Designing a Minibinder Against a RelE/ParE Family Toxin

This site poses a mixed chemical problem: a strand offers backbone hydrogen bonds, nearby helices carry nonpolar side chains among polar ones, and charges lie around them. A binder must compensate for the water it displaces from each. The target is a type II toxin-antitoxin system RelE/ParE family toxin from Flavobacteriales, possibly one domain of it.

Target sequence: MLRNKSKTFSIKLNKLILYNIGLLADHPAIGRKTDVEKIRVKIVRDYLIFYEFSNSELIILSIWDGRREDKK

Starting 79-residue minibinder: SMFFVNFPESLLDTLFENMKREIGSEKEVILEILDVIEEFMGKAIELAKKRPKYRKQAEERKEKLKKWIEEKRKEYENQ

All structures here are generated by a model, and binding effects are predicted from them rather than measured. Each variant edits the incumbent, the best binder so far.

1. With threonine 14 to tyrosine and isoleucine 23 to glutamate, predicted affinity goes down. Binder Thr14 has no steady contact, while Ile23 rests against target Lys5 and Ser6. The variant cannot be placed reliably, so a cost from charging that nonpolar contact is only an inference.

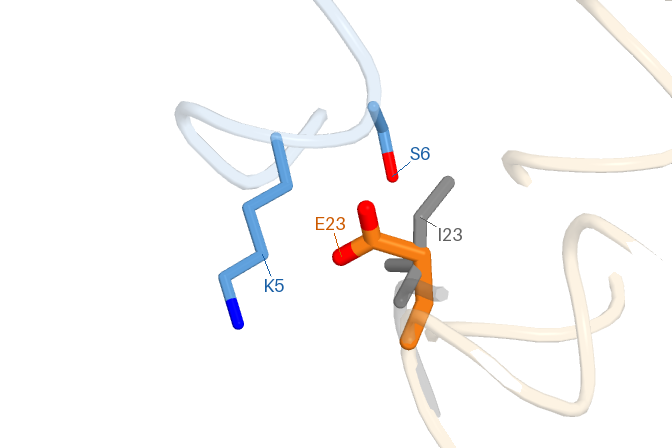
Isoleucine 23 to glutamate, overlaid on the incumbent's pose near target Lys5 and Ser6, with the old side chain gray, the new orange and target residues blue. Dashes in these pictures mark polar contacts in a single prediction; the text counts only contacts that most of the models share.

2. Phenylalanine 3 to glutamine, phenylalanine 4 to leucine, glutamate 28 to leucine and glutamate 39 to tyrosine leave a far weaker predicted binder. Binder Phe3 nestles among target Ala25, Pro28 and Phe53, which may suit a polar amide poorly. No dependable complex emerges to test this.

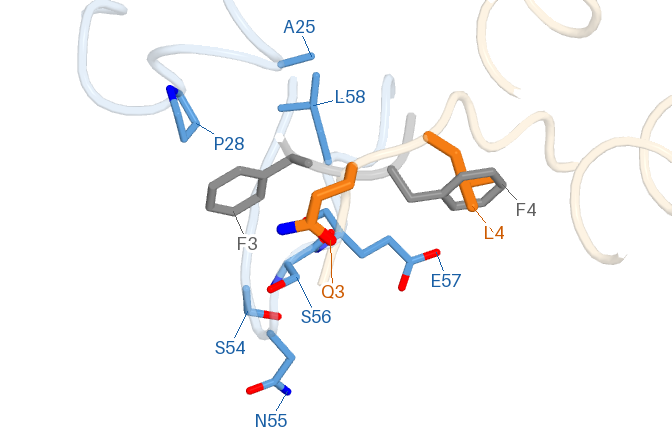
Phenylalanine 3 to glutamine and phenylalanine 4 to leucine, overlaid near target Ala25, Pro28 and Leu58.

3. The variant with arginine 21 to tyrosine and phenylalanine 40 to isoleucine shows sharply reduced predicted binding. Binder Arg21 only grazes the target, but Phe40 reaches target Leu13, Ile17, Leu18 and Ile63. Isoleucine may not span that patch, although the variant's placement is uncertain.

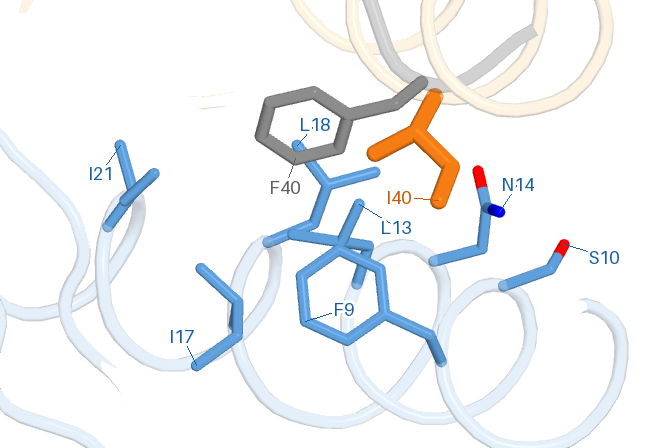
Phenylalanine 40 to isoleucine, overlaid near target Leu13, Ile17 and Leu18.

4. Owing to asparagine 18 to tryptophan and isoleucine 23 to tyrosine, the modelled complex weakens. Binder Asn18 brushes target Ile63 and Trp64, and binder Ile23 already meets the target. Two large rings may crowd the interface, but no trustworthy arrangement confirms it.

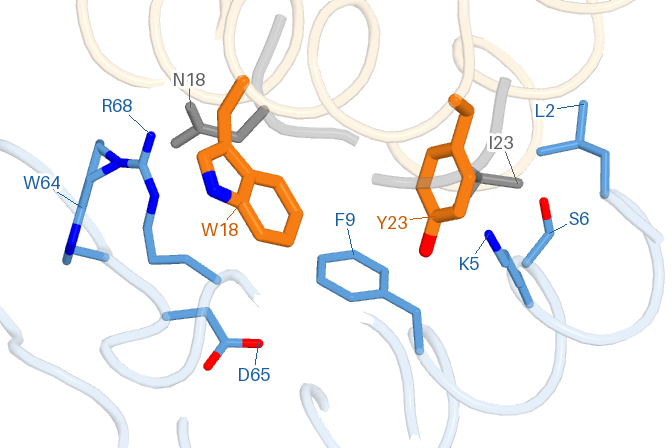
Asparagine 18 to tryptophan and isoleucine 23 to tyrosine, with target Ser6, Phe9 and Trp64.

5. Introduced together, asparagine 6 to arginine, leucine 11 to phenylalanine, threonine 14 to serine and lysine 43 to glutamate improve predicted binding. Binder Arg6 turns a hydrogen bond with target Glu57 into a salt bridge. Binder Phe11 keeps leucine's packing and adds a backbone bond to target Leu61, while binder Ser14 bonds to the backbone of target Ile63. These gains plausibly outweigh the packing lost at position 43, and all four edits enter the incumbent.

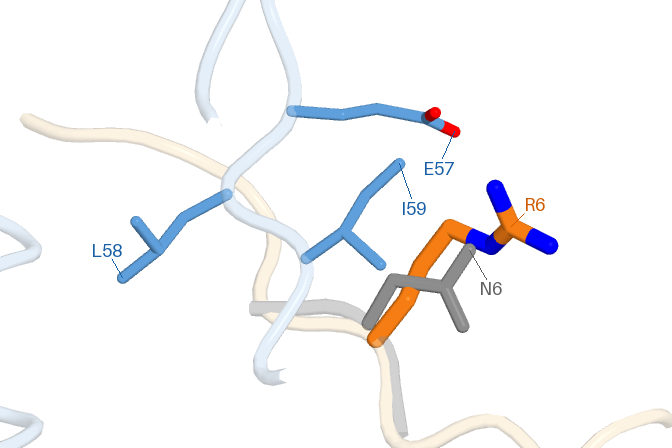
Asparagine 6 to arginine, with target Glu57, Leu58 and Ile59.

6. The predicted affinity conferred by phenylalanine 3 to leucine and asparagine 18 to leucine far exceeds the incumbent's. Binder Leu3 stays in the same pocket, now reaching target Leu58 and making a backbone bond with Ala25. Binder Leu18 trades a hydrogen bond for packing against target Tyr47, Ile63 and Trp64. Burying nonpolar surface with modest bulk may help at either position. Both edits carry forward.

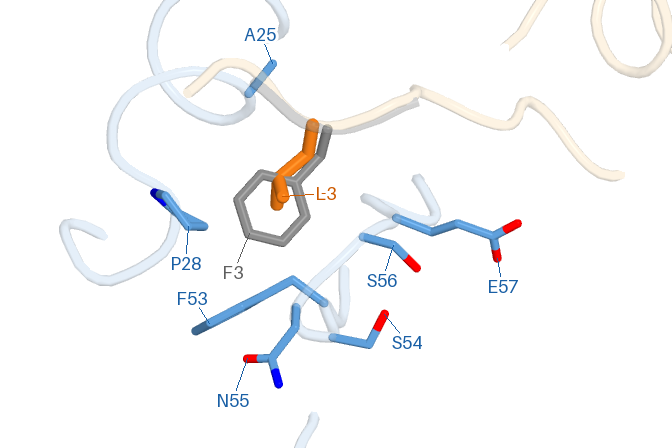
Phenylalanine 3 to leucine, with target Ala25, Pro28 and Phe53.

7. With phenylalanine 7 to lysine and glutamate 22 to tyrosine, predicted affinity falls steeply. Binder Phe7 covers target Ile21 and Ile60. Burying a charge there probably costs more than is saved by easing repulsion between binder Glu22 and target Asp65, though the new geometry is unresolved.

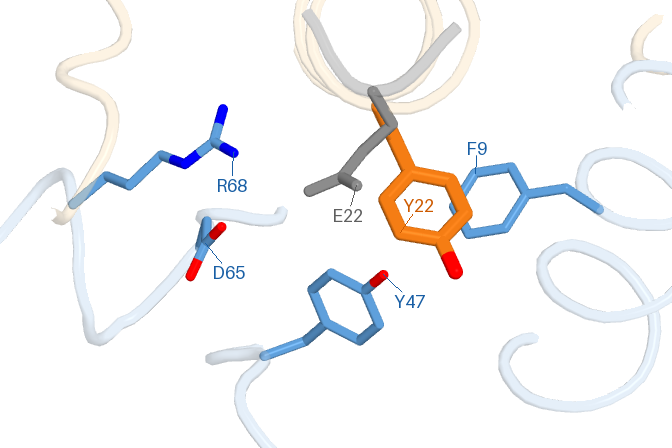
Glutamate 22 to tyrosine, overlaid near target Phe9, Tyr47 and Asp65.

8. Proline 8 to glycine and methionine 41 to leucine leave a weaker predicted binder. Binder Gly8 gains a backbone bond to target Ile60 but gives up proline's packing on Ile59 and Ile60. Binder Leu41 scarcely reaches target Leu18, whereas methionine lies against both it and Asn14. Either loss could matter.

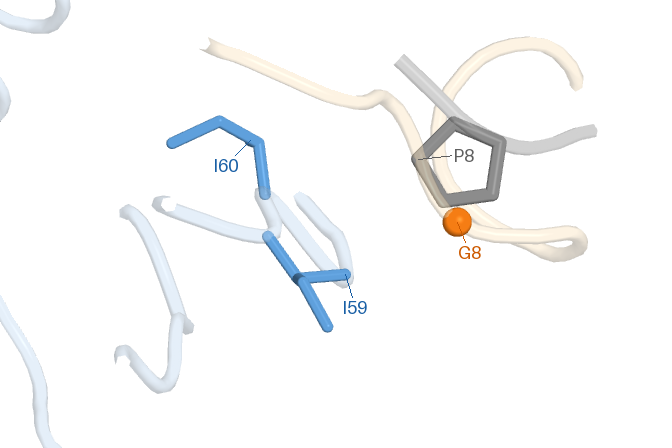
Proline 8 to glycine, with target Ile59 and Ile60.

9. The variant combining valine 5 to glutamate, leucine 18 to aspartate, glutamate 22 to arginine and isoleucine 23 to tyrosine shows greatly reduced predicted binding. It has no reliable docking geometry. Carboxylates replace nonpolar groups facing target Ile21, Leu58, Tyr47 and Trp64, and stripping their water is probably costly.

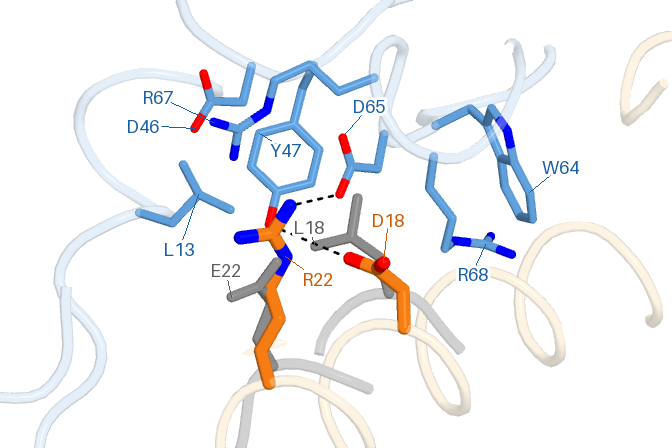
Glutamate 22 to arginine and leucine 18 to aspartate, with target Tyr47, Trp64 and Asp65.

10. Owing to phenylalanine 4 to lysine and isoleucine 23 to glutamine, the modelled complex weakens greatly. Yet binder Lys4 adds a salt bridge to target Glu57, and binder Gln23 hydrogen-bonds to target Ser6 and Ser10. Binder Glu32 and Met41 lose contacts, but these hardly explain so large a drop.

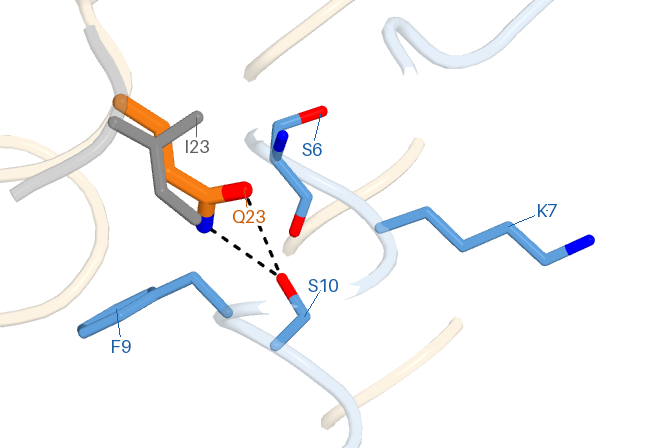
Isoleucine 23 to glutamine, with target Ser6, Phe9 and Ser10.

11. Introduced together, arginine 21 to leucine and valine 36 to phenylalanine impair predicted binding. Binder Leu21 replaces repulsion from target Arg68 with packing. However, binder positions 36 and 40 both lose touch with target Ile11, suggesting that the new ring disturbs how their helix sits.

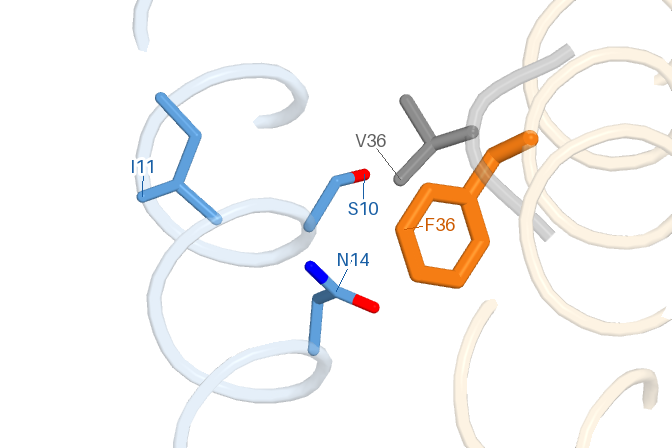
Valine 36 to phenylalanine, with target Ser10, Ile11 and Asn14.

12. The predicted affinity conferred by methionine 2 to leucine and isoleucine 23 to phenylalanine trails the incumbent's. The new side chains additionally reach target Asp26 and Ser10, respectively, but binder Met19, Glu32 and Met41 lose contacts. The ring may wedge the helices apart.

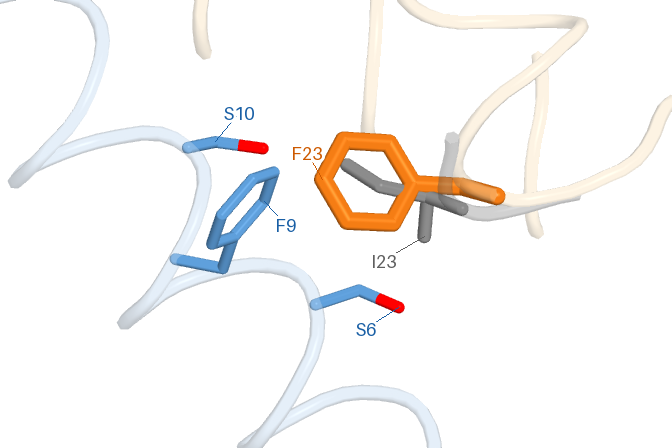
Isoleucine 23 to phenylalanine, with target Ser6, Phe9 and Ser10.

13. With phenylalanine 11 to glycine and arginine 21 to leucine, predicted affinity drops sharply. Binder Gly11 keeps the backbone bond to target Leu61 but cannot cover Ile60, Ser62 and Ile63. Binder Leu21 meets target Arg68 as in the milder variant 11, so the missing ring is the likelier cause.

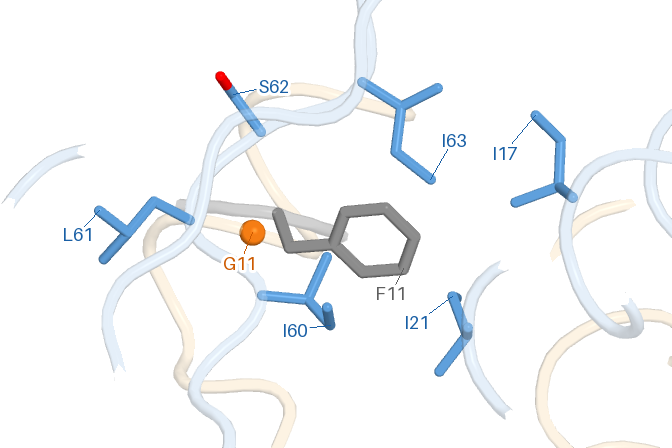
Phenylalanine 11 to glycine, with target Ile60, Ser62 and Ile63.

14. Leucine 3 to glutamine and phenylalanine 7 to glutamate leave a much weaker predicted binder, with no credible bound arrangement. As in variants 2 and 7, polar groups probably substitute poorly for hydrocarbon against target Phe53, Ile21 and Ile60.

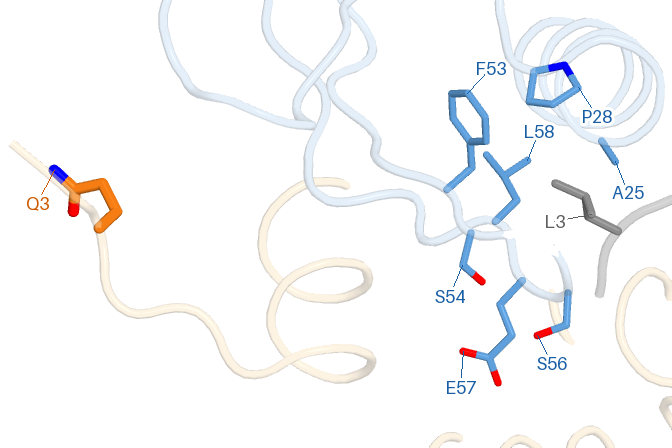
Leucine 3 to glutamine, overlaid near target Pro28, Phe53 and Leu58.

15. The variant with phenylalanine 4 to glutamine, glutamate 22 to aspartate, glutamate 32 to aspartate and phenylalanine 40 to tryptophan shows reduced predicted binding. Strand pairing survives, repulsion from target Asp65 eases, and binder Asp32 pairs with target Arg3. Binder Trp40, however, exchanges target Ile11 and Lys15 for Leu13, a repacking that may outweigh those gains.

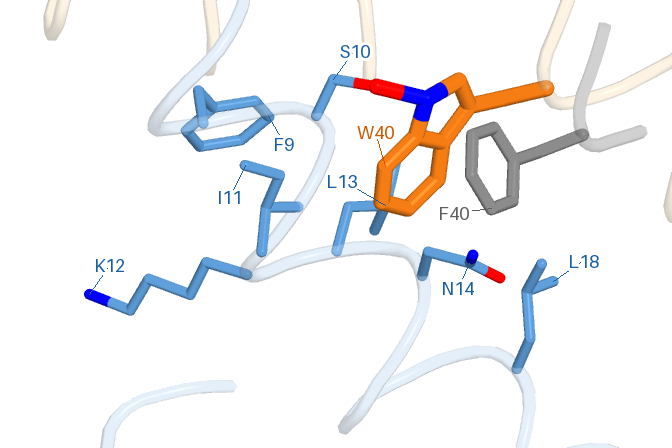
Phenylalanine 40 to tryptophan, with target Ile11, Leu13, Asn14 and Leu18.

16. Owing to glutamate 32 to arginine and glutamine 57 to glycine, the modelled complex weakens severely. Binder Arg32 loses glutamate's hydrogen bond to target Ser6 and brings positive charge near target Arg3. Binder position 57 has no steady contact either way, but glycine could destabilize its helix.

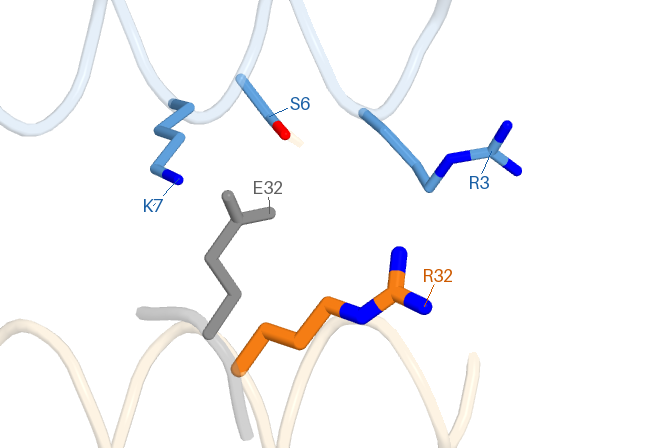
Glutamate 32 to arginine, with target Arg3, Ser6 and Lys7.

17. Introduced together, proline 8 to serine and phenylalanine 16 to leucine improve predicted binding. Like glycine, binder Ser8 trades proline's packing for a backbone bond to target Ile60, but its hydroxyl also bonds to the backbone of target Ile60 and Leu61. That may explain the difference from variant 8, although binder Leu16, without steady target contact, could help indirectly. Both edits carry forward.

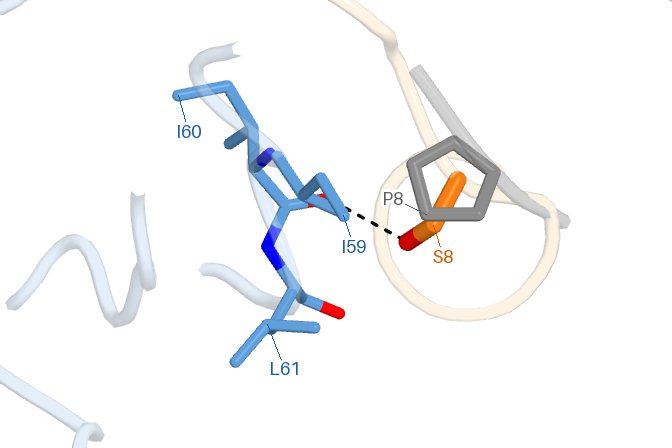
Proline 8 to serine, with target Ile59, Ile60 and Leu61.

18. The predicted affinity conferred by methionine 2 to lysine, leucine 3 to arginine, valine 5 to isoleucine and methionine 41 to alanine trails the incumbent's. Binder Arg3 finds backbone partners but leaves target Phe53 and Leu58, while binder Lys2 and Ala41 make no lasting contact. Extra packing from binder Ile5 on target Ala25 apparently cannot compensate.

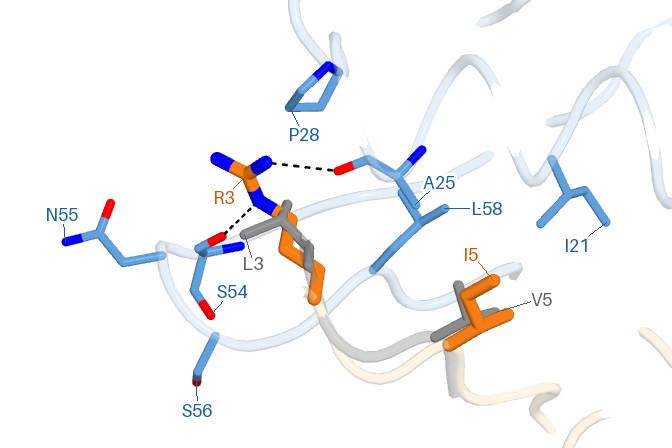
Leucine 3 to arginine and valine 5 to isoleucine, with target Ile21, Ala25 and Ser54.

The best design is variant 17, which also carries the edits of variants 5 and 6 and is predicted to bind far better than the start, through a confidently modelled interface.

Final sequence: SMLFVRFSESFLDSLLELMKREIGSEKEVILEILDVIEEFMGEAIELAKKRPKYRKQAEERKEKLKKWIEEKRKEYENQ

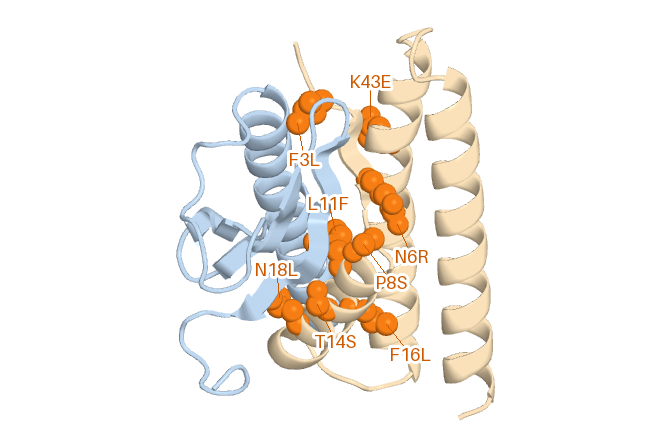
The final complex, with the target pale blue, the binder pale orange and side chains that differ from the start as orange spheres.

The predictions favor a binder that pairs its backbone with the target strand, using positions 4, 6, 8 and 11 along target Ser56 to Leu61. Serines at binder positions 8, 10 and 14 add hydrogen bonds to the target backbone, and binder Arg6 complements target Glu57.

Around this pairing, they favor nonpolar side chains of fitting size: leucine at binder positions 3 and 18, phenylalanine at 7, 11 and 40, valine at 5 and 36, isoleucine at 23 and methionine at 41. They disfavor polar or charged replacements at 3, 7 and 23, aspartate at 18, larger rings at 23, 36 and 40, glycine at 11, and positive charge near target Arg3. Because every variant combines edits, each of these preferences remains an inference.